The starting design is an antibody Fv that sits against a largely helical surface of a DUF3263 domain-containing protein from Actinomycetes.

Target: MTSIMTTELLDFEEQWPRWSGRKDEAIRARFGVPPARYFQLLEHAIDTREALEARPILVRRLLRQRAVGGRRNAS

Starting design: VH: EVQLQQSGAELVKPGASVKLSCTASGFTITLYWIHWVKQRPEQGLEWIGRIIPVVDITKYDPKFQGKATITADTSSNTAYLQLSSLTSEDTAVYYCARLKDGAYWGQGTTLTVSS VL: DIVLTQSQKFMSTSVGDRVSVTCKASQNIYDYLAWYQQKPGQSPKALIYSATNRHSGVPDRFTGSGSGTDFTLTISNVQSEDLAEYFCQQSYSEIPTFGGGTKLEIK

Numbering runs sequentially along each chain and follows no antibody scheme. All structures are modeled, and their implications for binding are predictions that no experiment has tested.

In CDR-H1, VH W33 hydrogen-bonds to target D47 and lies against T48, L52 and L63, while VH L31 meets target L52. VH Y32 and D101 both engage target R49. In CDR-H2, VH I52, V55 and I57 together cover target R60, L63, R64 and A67. VL Y30 rests on target R37, and VL Y32, S91 and Y92 gather around target H44. Like charges approach each other where VH R50 nears target R66 and where VL E94 nears target E43. Each mutant is built on and compared with the baseline, the best design up to that point.

VH D101A + VL E94Q scores far above the starting design. VL E94 forms a salt bridge with target R66 but lies close to the acidic E43. The neutral glutamine, which can both donate and accept hydrogen bonds, bonds to target E43, D47 and R66. VH A101 gives up the aspartate's hold on target R49, while VH L31 gains contact with R49, VH V54 with target L52, and VL Y32 with target Q40. Relief of charge repulsion plausibly helps, although the two substitutions cannot be credited separately. Both enter the baseline.

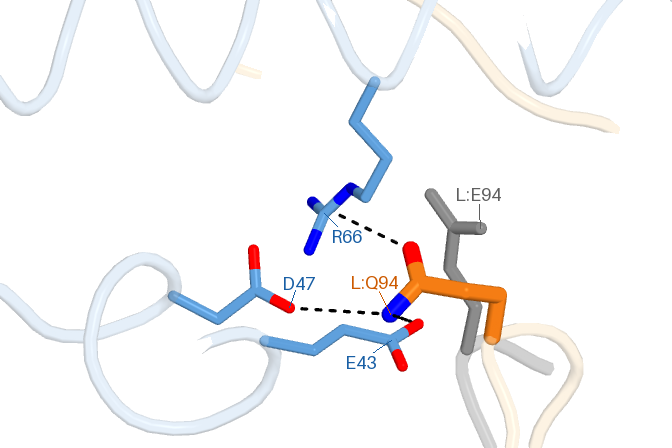
VL E94Q with target E43, D47 and R66, showing the old side chain in gray, the new one in orange and the target residues in blue. Only one of the repeated predictions is pictured each time, with dashes for its possible hydrogen bonds; the text goes by what most predictions agree on, which may be fewer bonds.

VH I52P is predicted to bind much worse. The isoleucine lies against target L63, a natural hydrophobic pairing, whereas the mutant cannot be placed reliably on the target. Proline may both shorten that reach and distort CDR-H2.

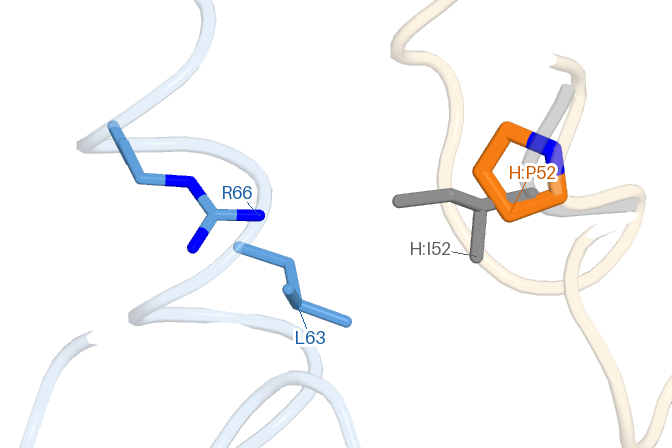
VH I52P overlaid on the baseline pose, with target L63 and R66.

VH I52W + V54P ranks far lower. The baseline residues contact target L63 and L52, respectively, and the mutant has no dependable binding mode. Crowding by the indole or a backbone constraint from proline could each be responsible.

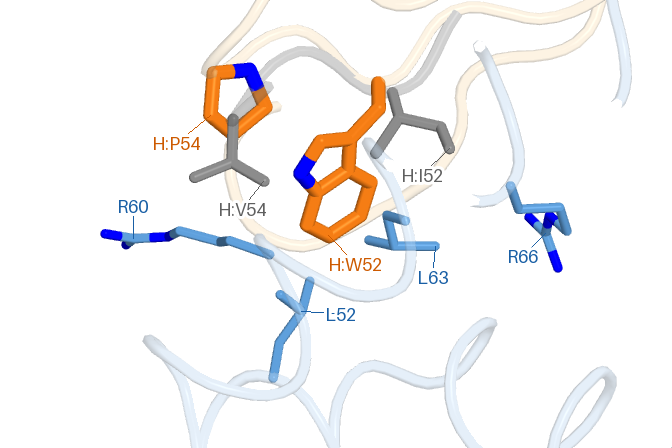
VH I52W + V54P overlaid on the baseline pose, with target L52, R60, L63 and R66.

With VH G102D, computed binding goes up. The glycine in CDR-H3 makes no lasting contact, whereas the aspartate forms a salt bridge with target R49. This charge pairing appears to outweigh the loss of the VL S91 backbone bond to target H44 and of packing by VH L31 on target R49 and VL Q94 on target R66. The substitution is carried forward.

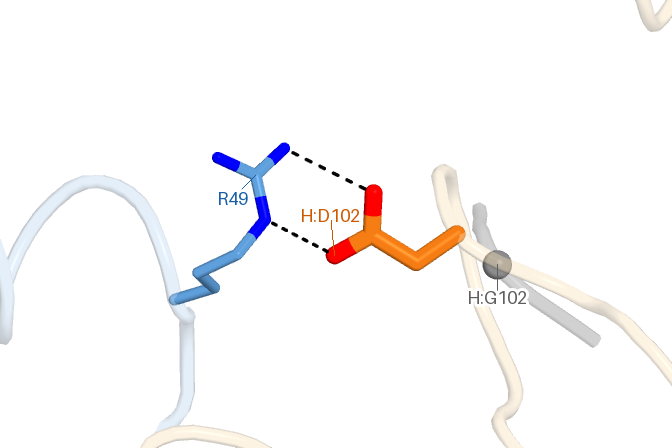
VH G102D beside target R49.

VH V54A scores above the baseline. The valine rests on target L52 and R60, while the alanine only grazes these and R64. Elsewhere, VH D102 now packs against target R49, and VH I57 loses target L63. The smaller side chain may let the Fv settle more comfortably, though the contacts give no clear explanation. This mutant becomes the baseline, and it already includes the earlier accepted substitutions.

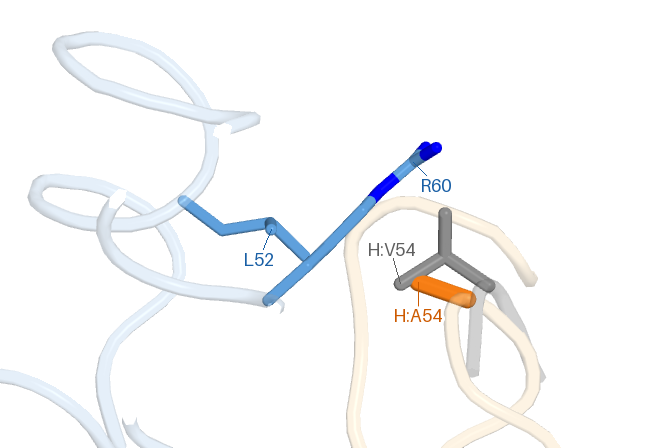
VH V54A with target L52 and R60.

VH V55A is predicted to be strongly damaging. The valine fits against target R60, L63 and R64, where it can meet both the leucine and the aliphatic stems of the arginines. Alanine merely brushes the arginines, and renewed contact between VH I57 and target L63 does not compensate. Unlike its neighbor, this position seems to need the nonpolar bulk.

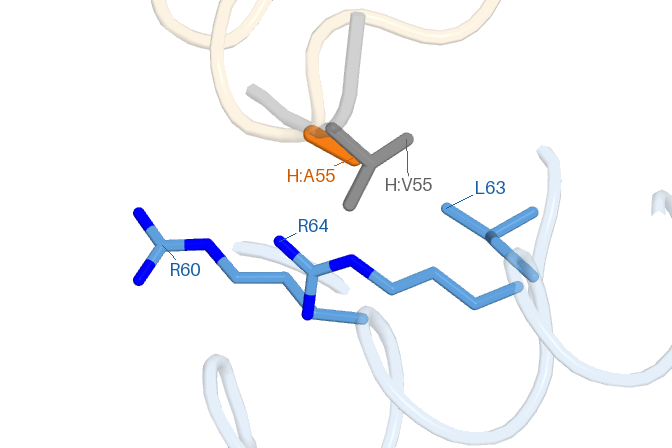
VH V55A with target R60, L63 and R64.

VH W33N is predicted to be tolerated, ranking about level with the baseline. Asparagine keeps the hydrogen bond to target D47 but gives up the indole's packing on D47, T48, L52 and L63. VH K100 trades a bond to the target D47 backbone for a salt bridge with that residue, and VL Q94 loses its bond to it. VH L31 gains packing on target R49 as VH D102 loses it, and VL Y32 reaches target Q40. The retained bond and these rearrangements may offset the missing ring. The baseline keeps tryptophan.

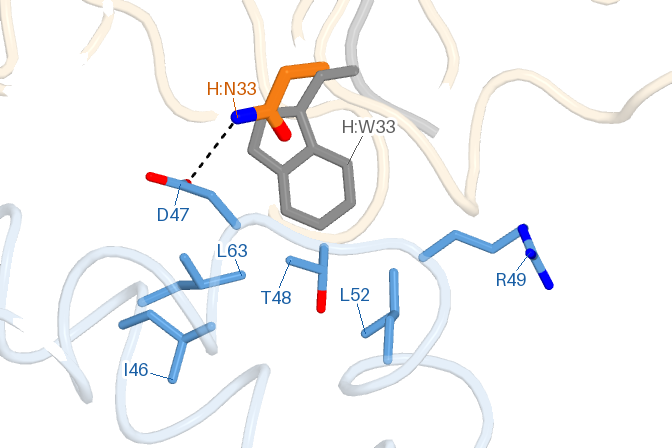
VH W33N with target I46, D47, T48, R49, L52 and L63.

For VH Y32I + VL Y30L, computed binding goes down sharply. The tyrosines lie against target R49 and R37, respectively, and aromatic faces pair well with arginine. The mutant sits differently, with VH I32 glancing off target S3 and M5 and VL L30 making no stable contact. Losing either ring, or both, could account for the shift.

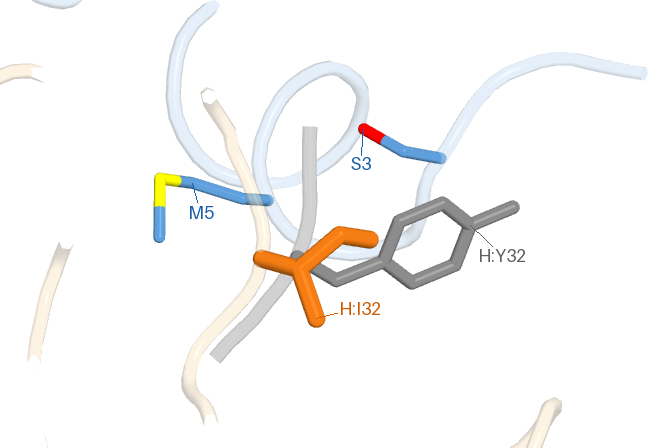
VH Y32I with target S3 and M5, the earlier binder being overlaid on the new pose.

VH L31H ranks far below the baseline. The leucine contacts target L52 and E53, and with histidine the placement of the Fv becomes uncertain. A polar ring is presumably a poor partner for the nonpolar L52.

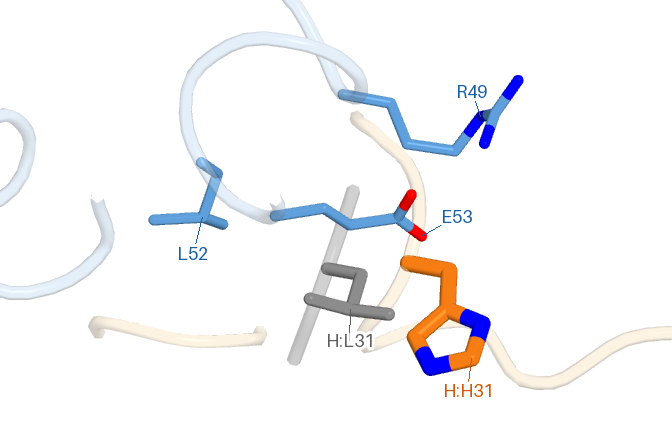
VH L31H with target R49, L52 and E53.

VL Y32W is predicted to bind considerably worse. Tyrosine and tryptophan both lie against target H44, so the contacts do not explain the large drop. The bigger ring may simply fit less well.

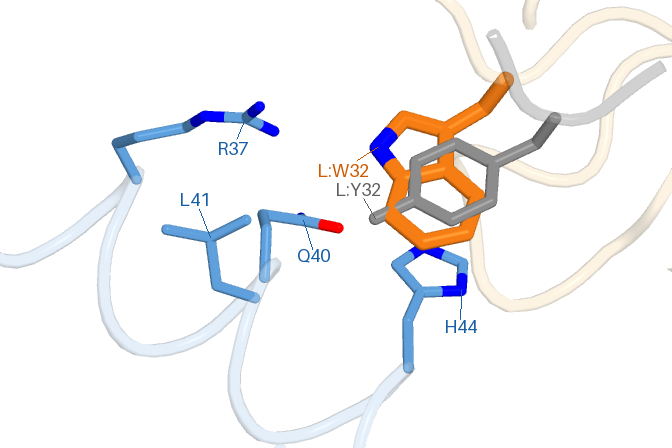
VL Y32W with target R37, Q40, L41 and H44.

VH T30P scores below the baseline. Both threonine and proline are at the very edge of contact with target L52. Any cost is therefore likely to be indirect, perhaps through the shape of CDR-H1.

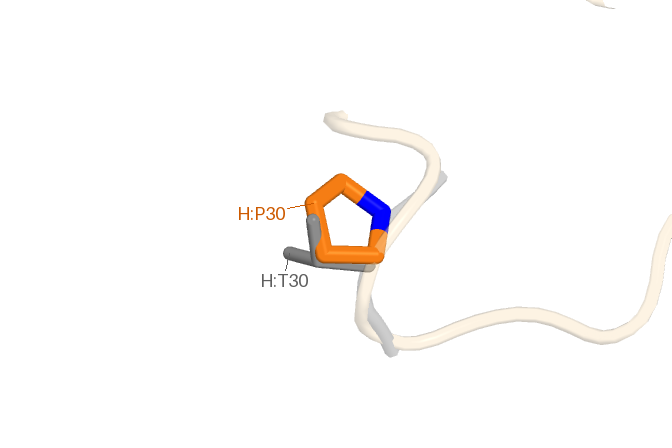
VH T30P, with no target residue near enough to be drawn.

VH D102Q sends computed binding down steeply. The aspartate packs against target R49 and forms a salt bridge with it, whereas the neutral, longer glutamine makes no sustained contact. A new hydrogen bond from VH Y32 to target R49 does not make up the difference, which suggests that the charge matters.

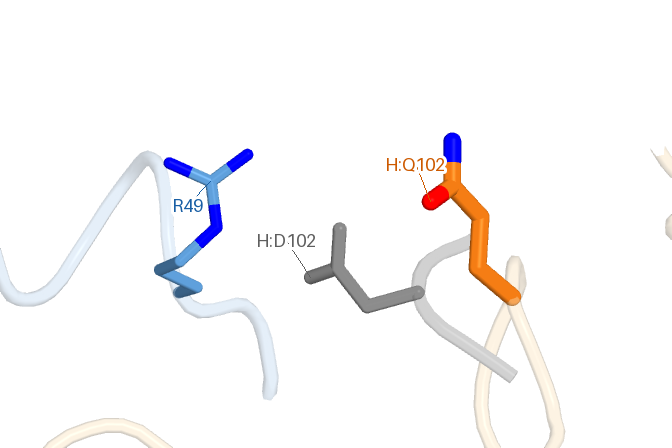
VH D102Q beside target R49.

VH A54P + I57N ranks much lower. In the baseline, the alanine makes only marginal contact, while the isoleucine covers target R64 and A67. No trustworthy arrangement emerges for the mutant. Proline may strain CDR-H2 and asparagine removes nonpolar surface, but their effects are not separable.

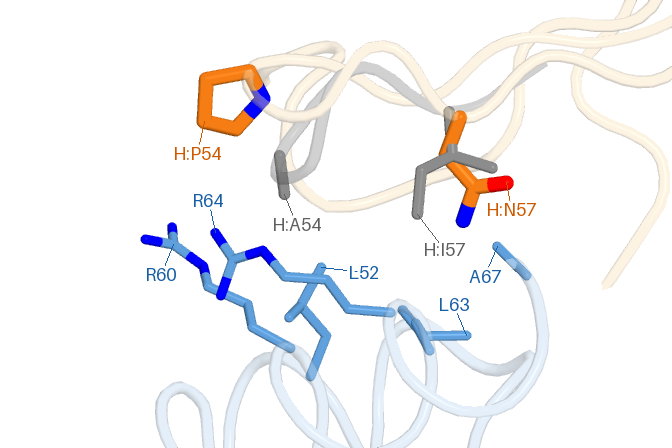
VH A54P + I57N overlaid on the baseline pose, with target L52, R60, L63, R64 and A67.

VH Y32W is predicted to bind worse. Tryptophan takes over the tyrosine's contact with target R49, but VH D102 stops packing against that arginine. The larger ring may disturb the way the two VH residues share it.

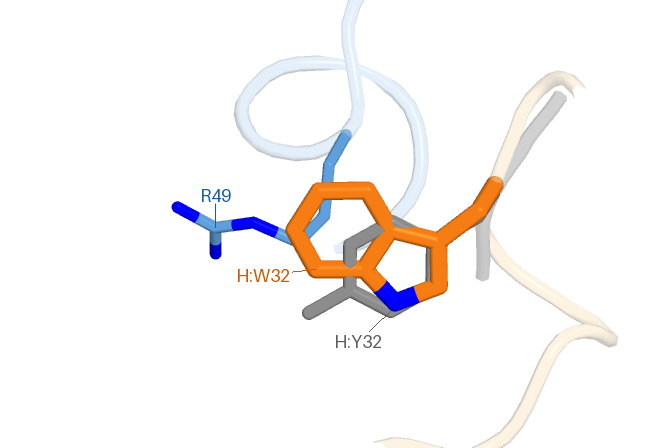
VH Y32W beside target R49.

VH D102W scores far below the baseline. The substitution removes the carboxylate paired with target R49, and the complex is no longer modeled with confidence. Tryptophan can stack on arginine in principle, but here it lacks the charge and may be too large.

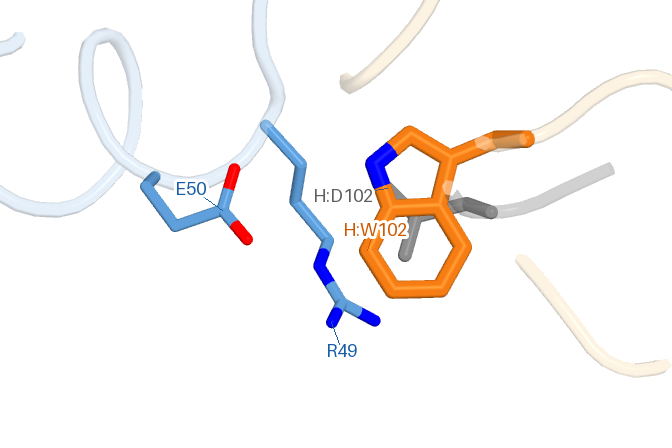
VH D102W with target R49 and E50.

VH Y32F + D102M is predicted to be highly damaging. Both baseline residues contact target R49, and the mutant's position on the target is unresolved. Loss of the acid would fit the other replacements of VH D102, although an effect of the missing tyrosine hydroxyl cannot be excluded.

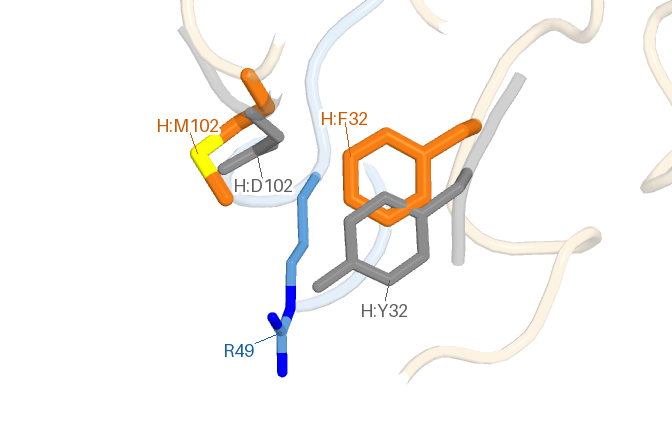
VH Y32F + D102M around target R49.

The best design overall carries VH V54A + D101A + G102D and VL E94Q. It ranks far higher than the starting design, and its interface is modeled with confidence.

Final design: VH: EVQLQQSGAELVKPGASVKLSCTASGFTITLYWIHWVKQRPEQGLEWIGRIIPAVDITKYDPKFQGKATITADTSSNTAYLQLSSLTSEDTAVYYCARLKADAYWGQGTTLTVSS VL: DIVLTQSQKFMSTSVGDRVSVTCKASQNIYDYLAWYQQKPGQSPKALIYSATNRHSGVPDRFTGSGSGTDFTLTISNVQSEDLAEYFCQQSYSQIPTFGGGTKLEIK

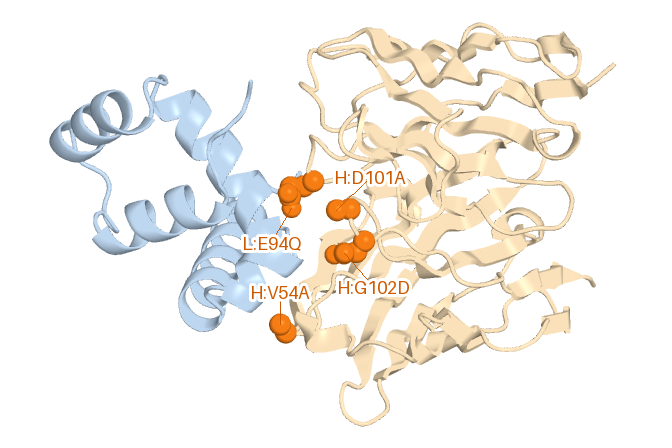
The final complex, with the target in pale blue, the binder in pale orange and the side chains that differ from the start as orange spheres.

Against this target, the predictions favor an acid at VH 102 paired with target R49, flanked by tyrosine at VH 32. They also favor medium-sized aliphatic residues on the surface running from target L52 to A67: VH L31, I52 and V55, and probably I57, which is changed only in combination. At VH 54, alanine is preferred to valine. VH 33 accepts either tryptophan or asparagine, both of which hydrogen-bond to target D47.

On the VL side, tyrosine is favored over tryptophan at position 32 against target H44. VL Y92 at target Q40 and H44 and VL Y30 at target R37 complete the interface, though neither is tested alone. A neutral amide at VL 94 appears to suit the mixed charges of target E43, D47 and R66, with the caveat that it arrives together with VH D101A.

The predictions argue against removing the charge at VH 102, shrinking VH 55, placing histidine at VH 31 or enlarging either Y32 to tryptophan. Proline in CDR-H1 or CDR-H2 also looks best avoided, since every mutant that introduces one ranks lower.